Target, an RTX toxin-activating lysine-acyltransferase from Rhodanobacteraceae: MSDDNYYLQLGWAATAMMKSDLYCRYPVACLDLWIRPAIQLGQIRFFFDRAGGLRGYVTWAFLSAEGEHRLLNDPEVILHLSEWNEGNRLWLLDFVVLGEKPRRRIRETMHLFACVDKAKSLRRDADGRVRKVTVWKHRHFPAP

Starting binder, a nanobody (VHH): EVQLVESGGGLVQAGGSLRLSCVASGITVSDANLAWYRQPPGNERDWVATINYGLTNYADSVKGRFTVSRDNAKNTLYLQMNSLEPEDTATYYCWDALNGIWGQGTLVTVSS

The two are predicted to dock like this:
């Protein structure tokens, strides 16, 4: 049964978004536009504390140069399902961490991508324009 | 060093069944986020099914007919395809969503 599994992950993502100061203000439609593709493609990882409490999630894509250009230059970009895996440019699309400093979860995330040298993420201003691009290099997060 | 090798493709009559295998090396299947895609002749690659956290998701077109499973001892991902239709004709690919690695593909042809 895959529908129950889909809704479980959607519920986790929605719960994390509701608890995030940034994400809680987005329309519910963002679950369908941003989260559903990630769940369908298996390009989402959820964070849990030791008690099993949800602490956030990360989503990612492997973009072509064209997909990257759209991500950087279109404030209202919505990646088509096919664009998520058209290249080798690893981007962390959503990165939500609840109630803790993000460095531990960034380290955990980089360890997921053992064969990829680096990942990128971005931060947008209120108008949706890119304000900052951060490059996360694997060598800065060695295995414990 | 990560490699995914698909096998099990072939010619099958409509209504038949086929099981595809994807043998992984350089990763551990139980820890991986893996998916099956297919590319019909002359068309783009389409998502078929994913296993993540041991949880499975399926495209609407294959739901109820296809099942993803894994054998951790053999480090292998499977796609069981039942009630095959001519529209299922495609090259089937295994995908590692964590490392961005595709397999070489295995051809499935469903005749009417």
């Amino acid at each position: 049964m895959s529908d129950d599994n889909y809704y479980l992950q959607l519920g986790w993502a929605a719960t994390a978004m509701m608890k995030s100061d940034l994400y809680c203000r987005y329309p519910v439609a963002c679950l369908d536009l941003w989260i559903r593709p990630a769940i369908q493609l298996g390009q989402i990882r959820f964070f849990f504390d030791r008690a099993g409490g949800l602490r956030g999630y990360v989503t990612w894509a492997f973009l072509s140069a064209e997909g990257e250009h759209r991500l950087l230059n279109d404030p209202e970009v919505i990646l088509h399902l096919s664009e998520w895996n058209e290249g080798n440019r690893l981007w962390l699309l959503d990165f939500v961490v609840l109630g803790e400093k993000p460095r531990r979860r960034i380290r955990e995330t980089m360890h997921l991508f053992a064969c990829v040298d680096k990942a990128k993420s971005l931060r947008r201003d209120a108008d949706g324009r890119v304000r900052k691009v951060t490059v996360w290099k694997h060598r800065h997060f060695p295995a414990p | 060093e990560v490699q995914l090798v698909e096998s099990g493709g072939g010619l099958v009559q409509a209504g038949g069944s086929l099981r595809l295998s994807c043998v992984a090396s350089g990763i551990t299947v139980s820890d991986a986020n893996l998916a099956w895609y297919r590319q019909p002749p002359g068309n783009e690659r389409d998502w078929v099914a994913t296993i993540n956290y041991g949880l499975t998701n399926y495209a609407d077109s294959v739901k109820g007919r296809f099942t993803v499973s894994r054998d951790n001892a053999k480090n292998t991902l499977y796609l069981q395809m039942n009630s095959l239709e001519p529209e299922d004709t495609a090259t089937y690919y295994c995908w590692d969503a964590l490392n961005g690695i595709w397999g070489q593909g295995t051809l499935v042809t469903v005749s009417s």

The site on the target combines helical residues (Q9, W12, I39 to L41, L112), strand residues (I44, R45, W60, F62) and loops (S2 to N5, G42, Q43, N85, F113, C115). The starting binder meets it with all three CDR loops and part of its framework. Residues are numbered sequentially along each chain, with no antibody numbering scheme.

Every structure and outcome here is computed, and none comes from a binding measurement. Each step makes one substitution in the incumbent, the best design so far, and is compared with it.

## Step 1: N57L

What happens when leucine replaces the binder's N57, in CDR2?

Prediction: N57L lowers predicted affinity. N57 hydrogen bonds to the backbone of target I39, which leucine's similarly sized but nonpolar side chain cannot do. That loss is a plausible cause, although the variant cannot be placed reliably on the target. The starting design remains the incumbent.

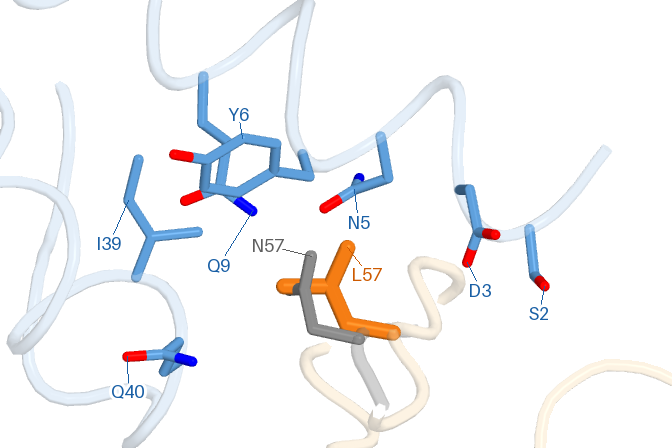
N57L near target Y6, Q9, I39 and Q40, with the old side chain gray, the new one orange and target residues blue. Dashes in these pictures mark polar contacts in a single prediction; only those that persist from model to model count as bonds in the text.

## Step 2: Y53D

How does the binder fare with aspartate in place of Y53, also in CDR2?

Prediction: Y53D is predicted to strengthen binding and is carried forward. Y53 lies against target R45 and F46 and hydrogen bonds to the F46 backbone, whereas D53 makes no lasting contact.

Elsewhere, binder L55 reaches target W12, binder T56 bonds to the backbone of target D3, and target L41 exchanges binder W47 and T50 for Y37. Removing the ring may let the loop settle differently, and a negative charge may suit nearby R45, but the contacts establish neither explanation.

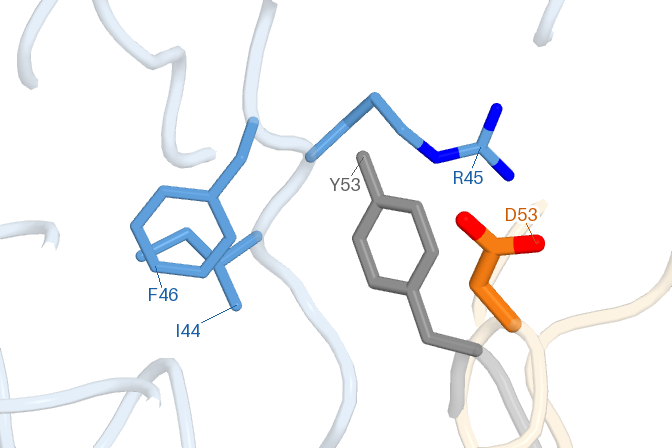
Y53D beside target I44, R45 and F46.

## Step 3: N57R

What does arginine do at binder position 57?

Prediction: With N57R, predicted affinity is much lower, and the substitution is dropped. In the incumbent, N57 rests against target Y6 and hydrogen bonds to Q9 and the backbones of Y6 and I39. Arginine can donate hydrogen bonds too, but is probably too long for this spot. Its placement is uncertain, so its own contacts are unknown.

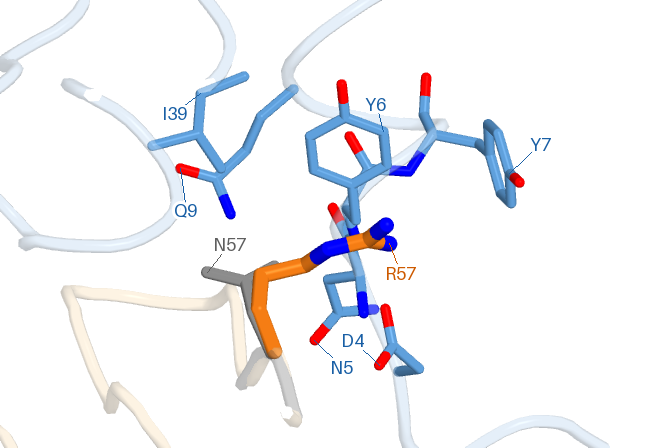
N57R laid onto the earlier design's pose, near target Y6, Q9 and I39.

## Step 4: L55Y

What follows when the binder's CDR2 residue L55 becomes tyrosine?

Prediction: L55Y is predicted to weaken binding greatly, so leucine stays. L55 sits against target N5, Q9 and W12, while tyrosine touches N5, Y6 and I39, and the whole binder shifts.

Binder W47 and N52 lose their hydrogen bonds to the target backbone at Q40 and I44, and binder E44 comes close to the like-charged target E86. The ring seems not to fit the space that leucine fills.

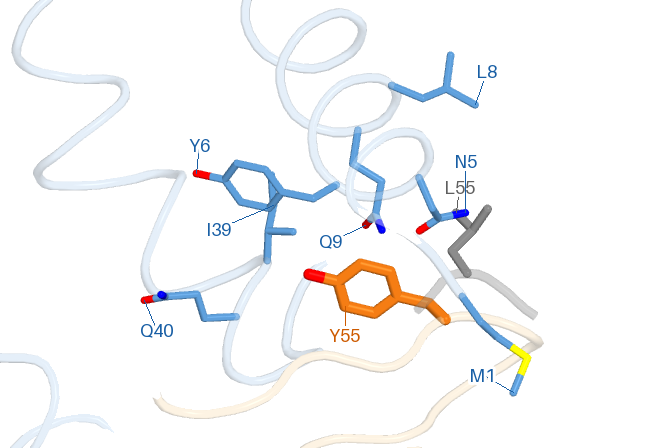
L55Y among target N5, Y6, Q9 and I39.

## Step 5: G100A

What is the effect of adding a methyl group to the binder's G100, in CDR3?

Prediction: G100A raises predicted affinity and joins Y53D in the incumbent. Glycine only grazes target F62, whereas alanine rests against it, probably filling a small gap beside the hydrophobic ring. Binder L98 also gains target F113 and binder W47 regains target L41, though binder V2 and A97 lose touch with target C115 and G42, respectively.

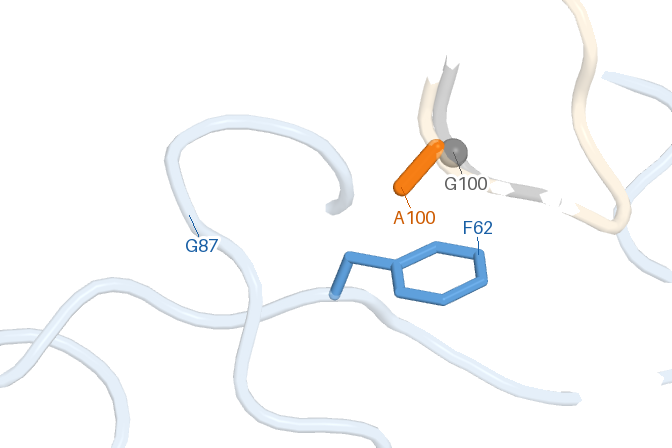
G100A beside target F62 and G87.

## Step 6: L55N

How does asparagine compare with leucine at binder position 55?

Prediction: Predicted affinity is far lower with L55N, which is not kept. Asparagine touches and hydrogen bonds to target N5, but gives up Q9 and W12. As with tyrosine, binder W47 and N52 lose their bonds to the target backbone. Together, these variants suggest that leucine's branched, nonpolar shape helps seat CDR2, and that a new hydrogen bond does not make up for it.

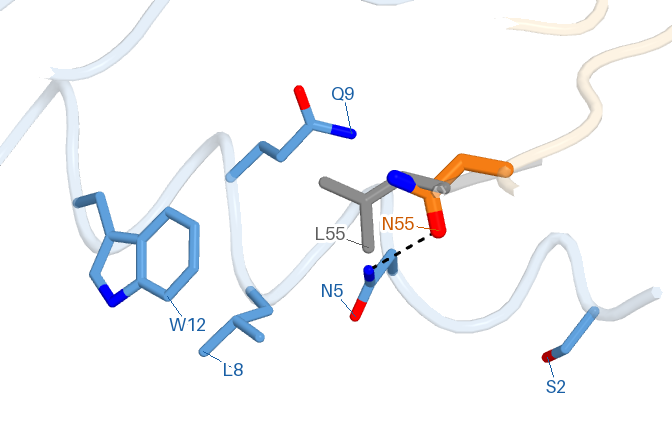
L55N near target N5, Q9 and W12.

## Step 7: T50H

What happens if the binder's T50, in CDR2, becomes histidine?

Prediction: T50H is predicted to weaken binding sharply, and the incumbent stands. Threonine hydrogen bonds to the backbone of target Q40, a close approach that may leave no room for an imidazole ring. The variant has no dependable modelled position, so crowding remains an inference.

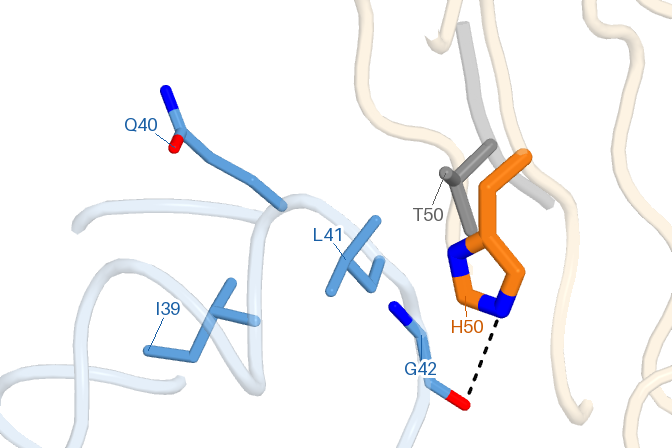
T50H beside target Q40, L41 and G42.

## Step 8: T50P

And what does proline do at the same binder position?

Prediction: T50P gives much lower predicted affinity, so threonine is retained. Proline touches target Q40 but has no hydroxyl to bond with its backbone. Binder N52, T56 and N57 also lose bonds to the target backbone at I44, D3 and I39, although binder N33 picks up I44. Both replacements at position 50 suggest that a small hydroxyl-bearing residue helps keep CDR2 aligned.

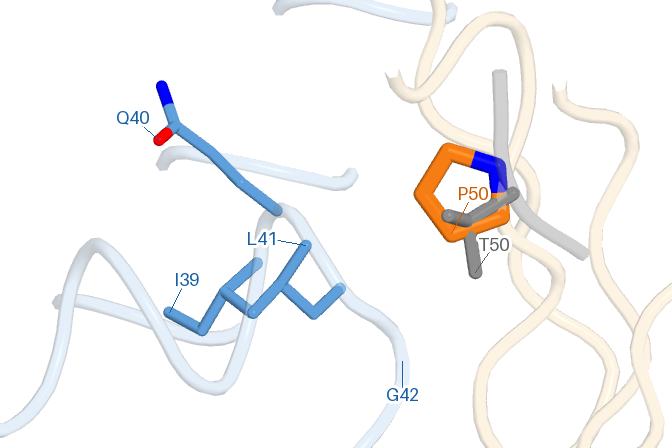
T50P beside target I39, Q40 and L41.

## Step 9: N33S

What comes of shortening the binder's N33, in CDR1, to serine?

Prediction: N33S is predicted to strengthen binding greatly and enters the incumbent alongside Y53D and G100A. Serine keeps asparagine's hydrogen bond to the backbone of target G42.

The differences lie around it. Target R45 gains hydrogen bonds from binder N52 and the backbones of binder D31 and A32, while binder L55 loses target W12. The shorter side chain may let CDR1 draw close enough to engage R45.

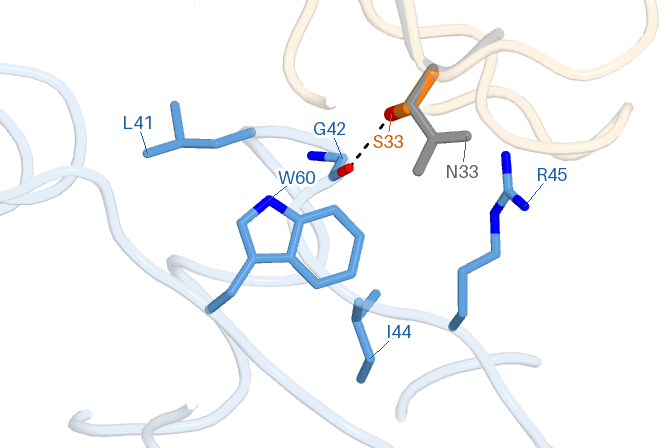
N33S near target G42, I44 and R45.

## Step 10: L98M

How does methionine perform in place of the binder's L98, in CDR3?

Prediction: L98M leaves predicted affinity about the same, and the incumbent keeps leucine. L98 nestles against target W60, L112 and F113. Methionine retains W60 and L112 and trades F113 for R45. Binder L55 regains target W12, while binder A32 loses its bond to R45. This hydrophobic patch appears to accept either nonpolar side chain.

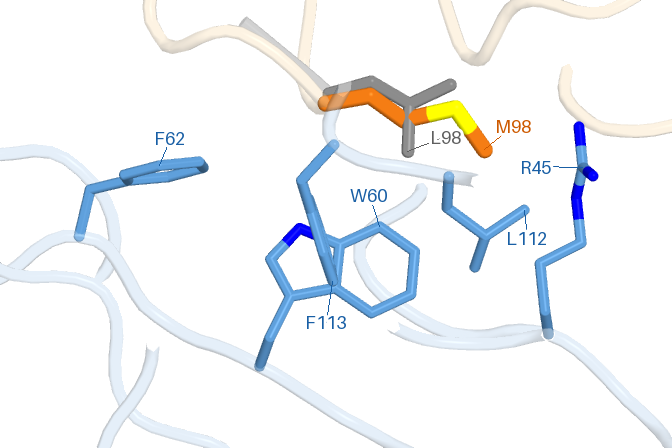
L98M among target R45, W60, L112 and F113.

## Step 11: S33D

What if binder position 33 carries aspartate?

Prediction: With S33D, predicted affinity falls steeply, so serine stays. Serine and asparagine can both donate a hydrogen bond to the backbone of target G42, which charged aspartate cannot do. Burying its charge may also be costly, even with target R45 nearby. No trustworthy complex emerges to check either idea.

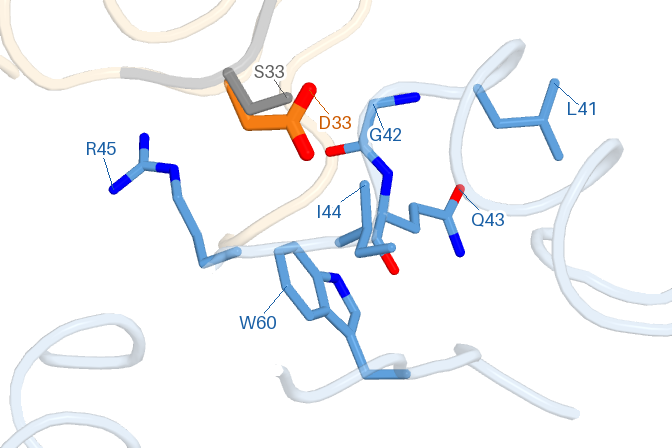
S33D laid onto the earlier design's pose, near target G42, I44 and R45.

## Step 12: N57G

What results from removing the side chain of binder N57?

Prediction: N57G is predicted to weaken binding and is set aside. In the current incumbent, N57 hydrogen bonds to target Q9. Glycine loses that bond and merely brushes target D4, and binder W47 loses contact with target L41. Since glycine cannot crowd the site, the asparagine amide seems to contribute something of its own.

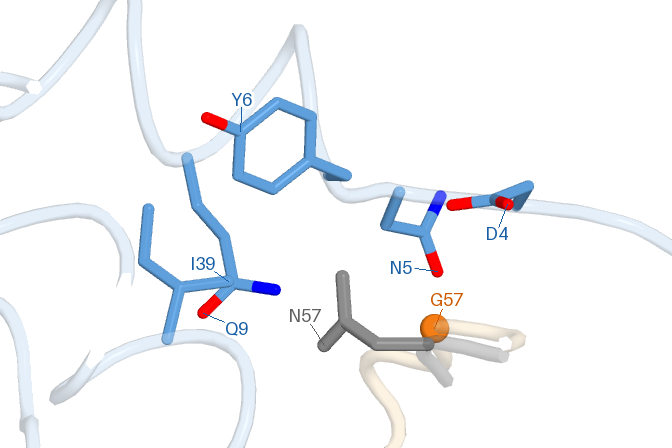
N57G near target D4, Y6 and Q9.

## Step 13: A97G

What happens when the binder's A97, in CDR3, is trimmed to glycine?

Prediction: A97G makes no appreciable difference to predicted affinity, and alanine remains. Both residues hydrogen bond to target W60 through their own backbone, which probably explains why the methyl group is dispensable. Binder N52 gains a bond to the backbone of target G42, without an evident benefit.

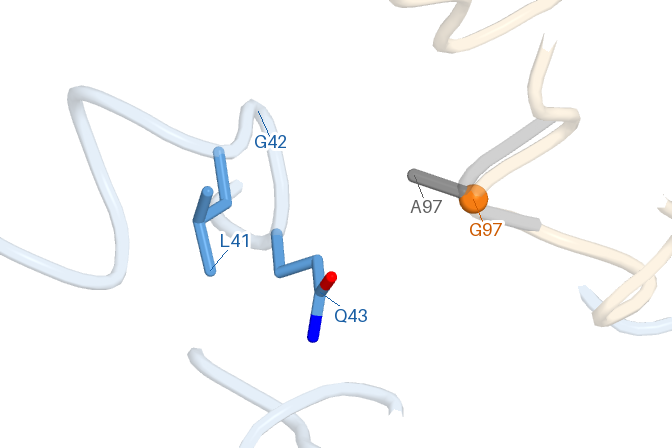
A97G beside target L41, G42 and Q43.

## Step 14: N52R

How does the interface respond to arginine in place of the binder's N52, in CDR2?

Prediction: Predicted affinity is far lower with N52R, and the incumbent is unchanged. N52 lies against target G42 and hydrogen bonds to R45 and the I44 backbone. Arginine loses these interactions and brings its positive charge up against R45. Binder D31, A32 and D53 all lose R45 too, so repulsion and bulk probably disrupt the whole cluster.

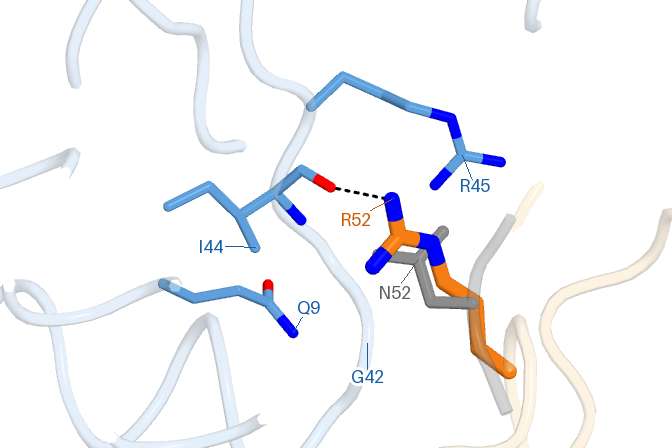
N52R near target G42, I44 and R45.

## Step 15: N57P

What does proline bring to binder position 57?

Prediction: N57P is predicted to weaken binding substantially and is not adopted. Proline touches target Q40 but gives up the hydrogen bond to Q9. Binder A32, W47 and N52 also lose their bonds to target R45, Q40 and I44, respectively. Its rigid ring may distort CDR2, adding to the cost of the missing amide.

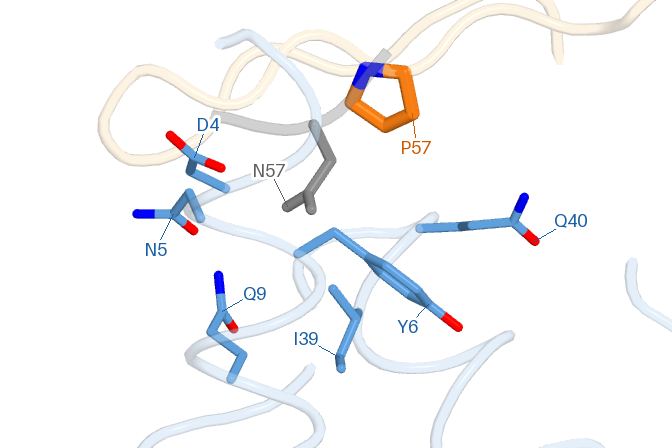
N57P near target Q9, I39 and Q40.

## Step 16: L98D

What is the effect of aspartate in place of binder L98?

Prediction: L98D lowers predicted affinity greatly, so leucine is kept. The variant cannot be positioned with any certainty. Leucine's partners, target W60, L112 and F113, are hydrophobic and would offer a carboxylate little in return for shedding water. That reading also fits the tolerance of methionine.

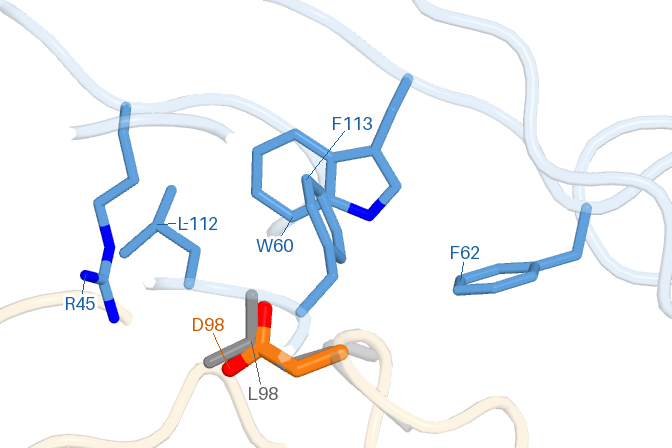
L98D laid onto the earlier design's pose, near target W60, L112 and F113.

## The resulting design

The best design overall is N33S+Y53D+G100A. Its predicted affinity is far higher than that of the starting binder, and its interface is modelled with confidence.

Final sequence: EVQLVESGGGLVQAGGSLRLSCVASGITVSDASLAWYRQPPGNERDWVATINDGLTNYADSVKGRFTVSRDNAKNTLYLQMNSLEPEDTATYYCWDALNAIWGQGTLVTVSS

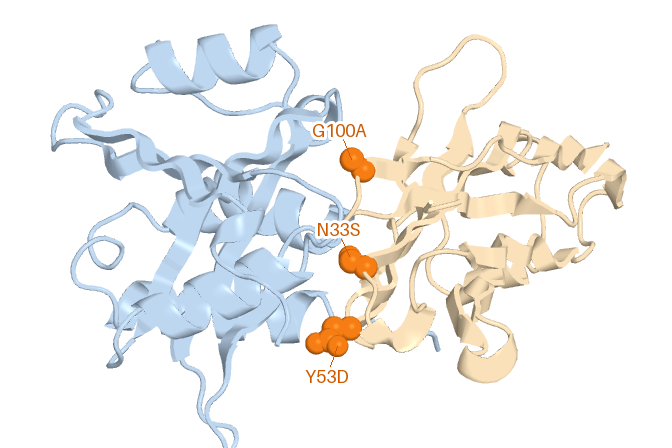
The whole final complex, with the target pale blue, the binder pale orange and the side chains that differ from the start as orange spheres.

## What this target wants

Along target Q40 to R45, the predictions favor compact, neutral hydrogen-bonding side chains: serine at binder position 33, threonine at 50 and asparagine at 52. Target R45 is met by binder N52, the backbones of D31 and A32, and D53, which touches it in the final model and is favored over tyrosine. Framework residues Y37 and W47 cover target L41 and bond to N85 and Q40, though neither is varied here.

Near the target's N-terminus, the predictions favor leucine at binder position 55 and asparagine at 57, both facing Q9. Binder T56 and Y58, also untested, hold target S2 to N5.

In CDR3, they favor nonpolar side chains: leucine or methionine at 98 against target W60 and L112, and alanine at 100 against F62. Position 97 bonds through its backbone and accepts alanine or glycine.

The predictions argue against aspartate at binder positions 33 and 98, arginine at 52 and 57, histidine or proline at 50, tyrosine or asparagine at 55, and leucine, glycine or proline at 57.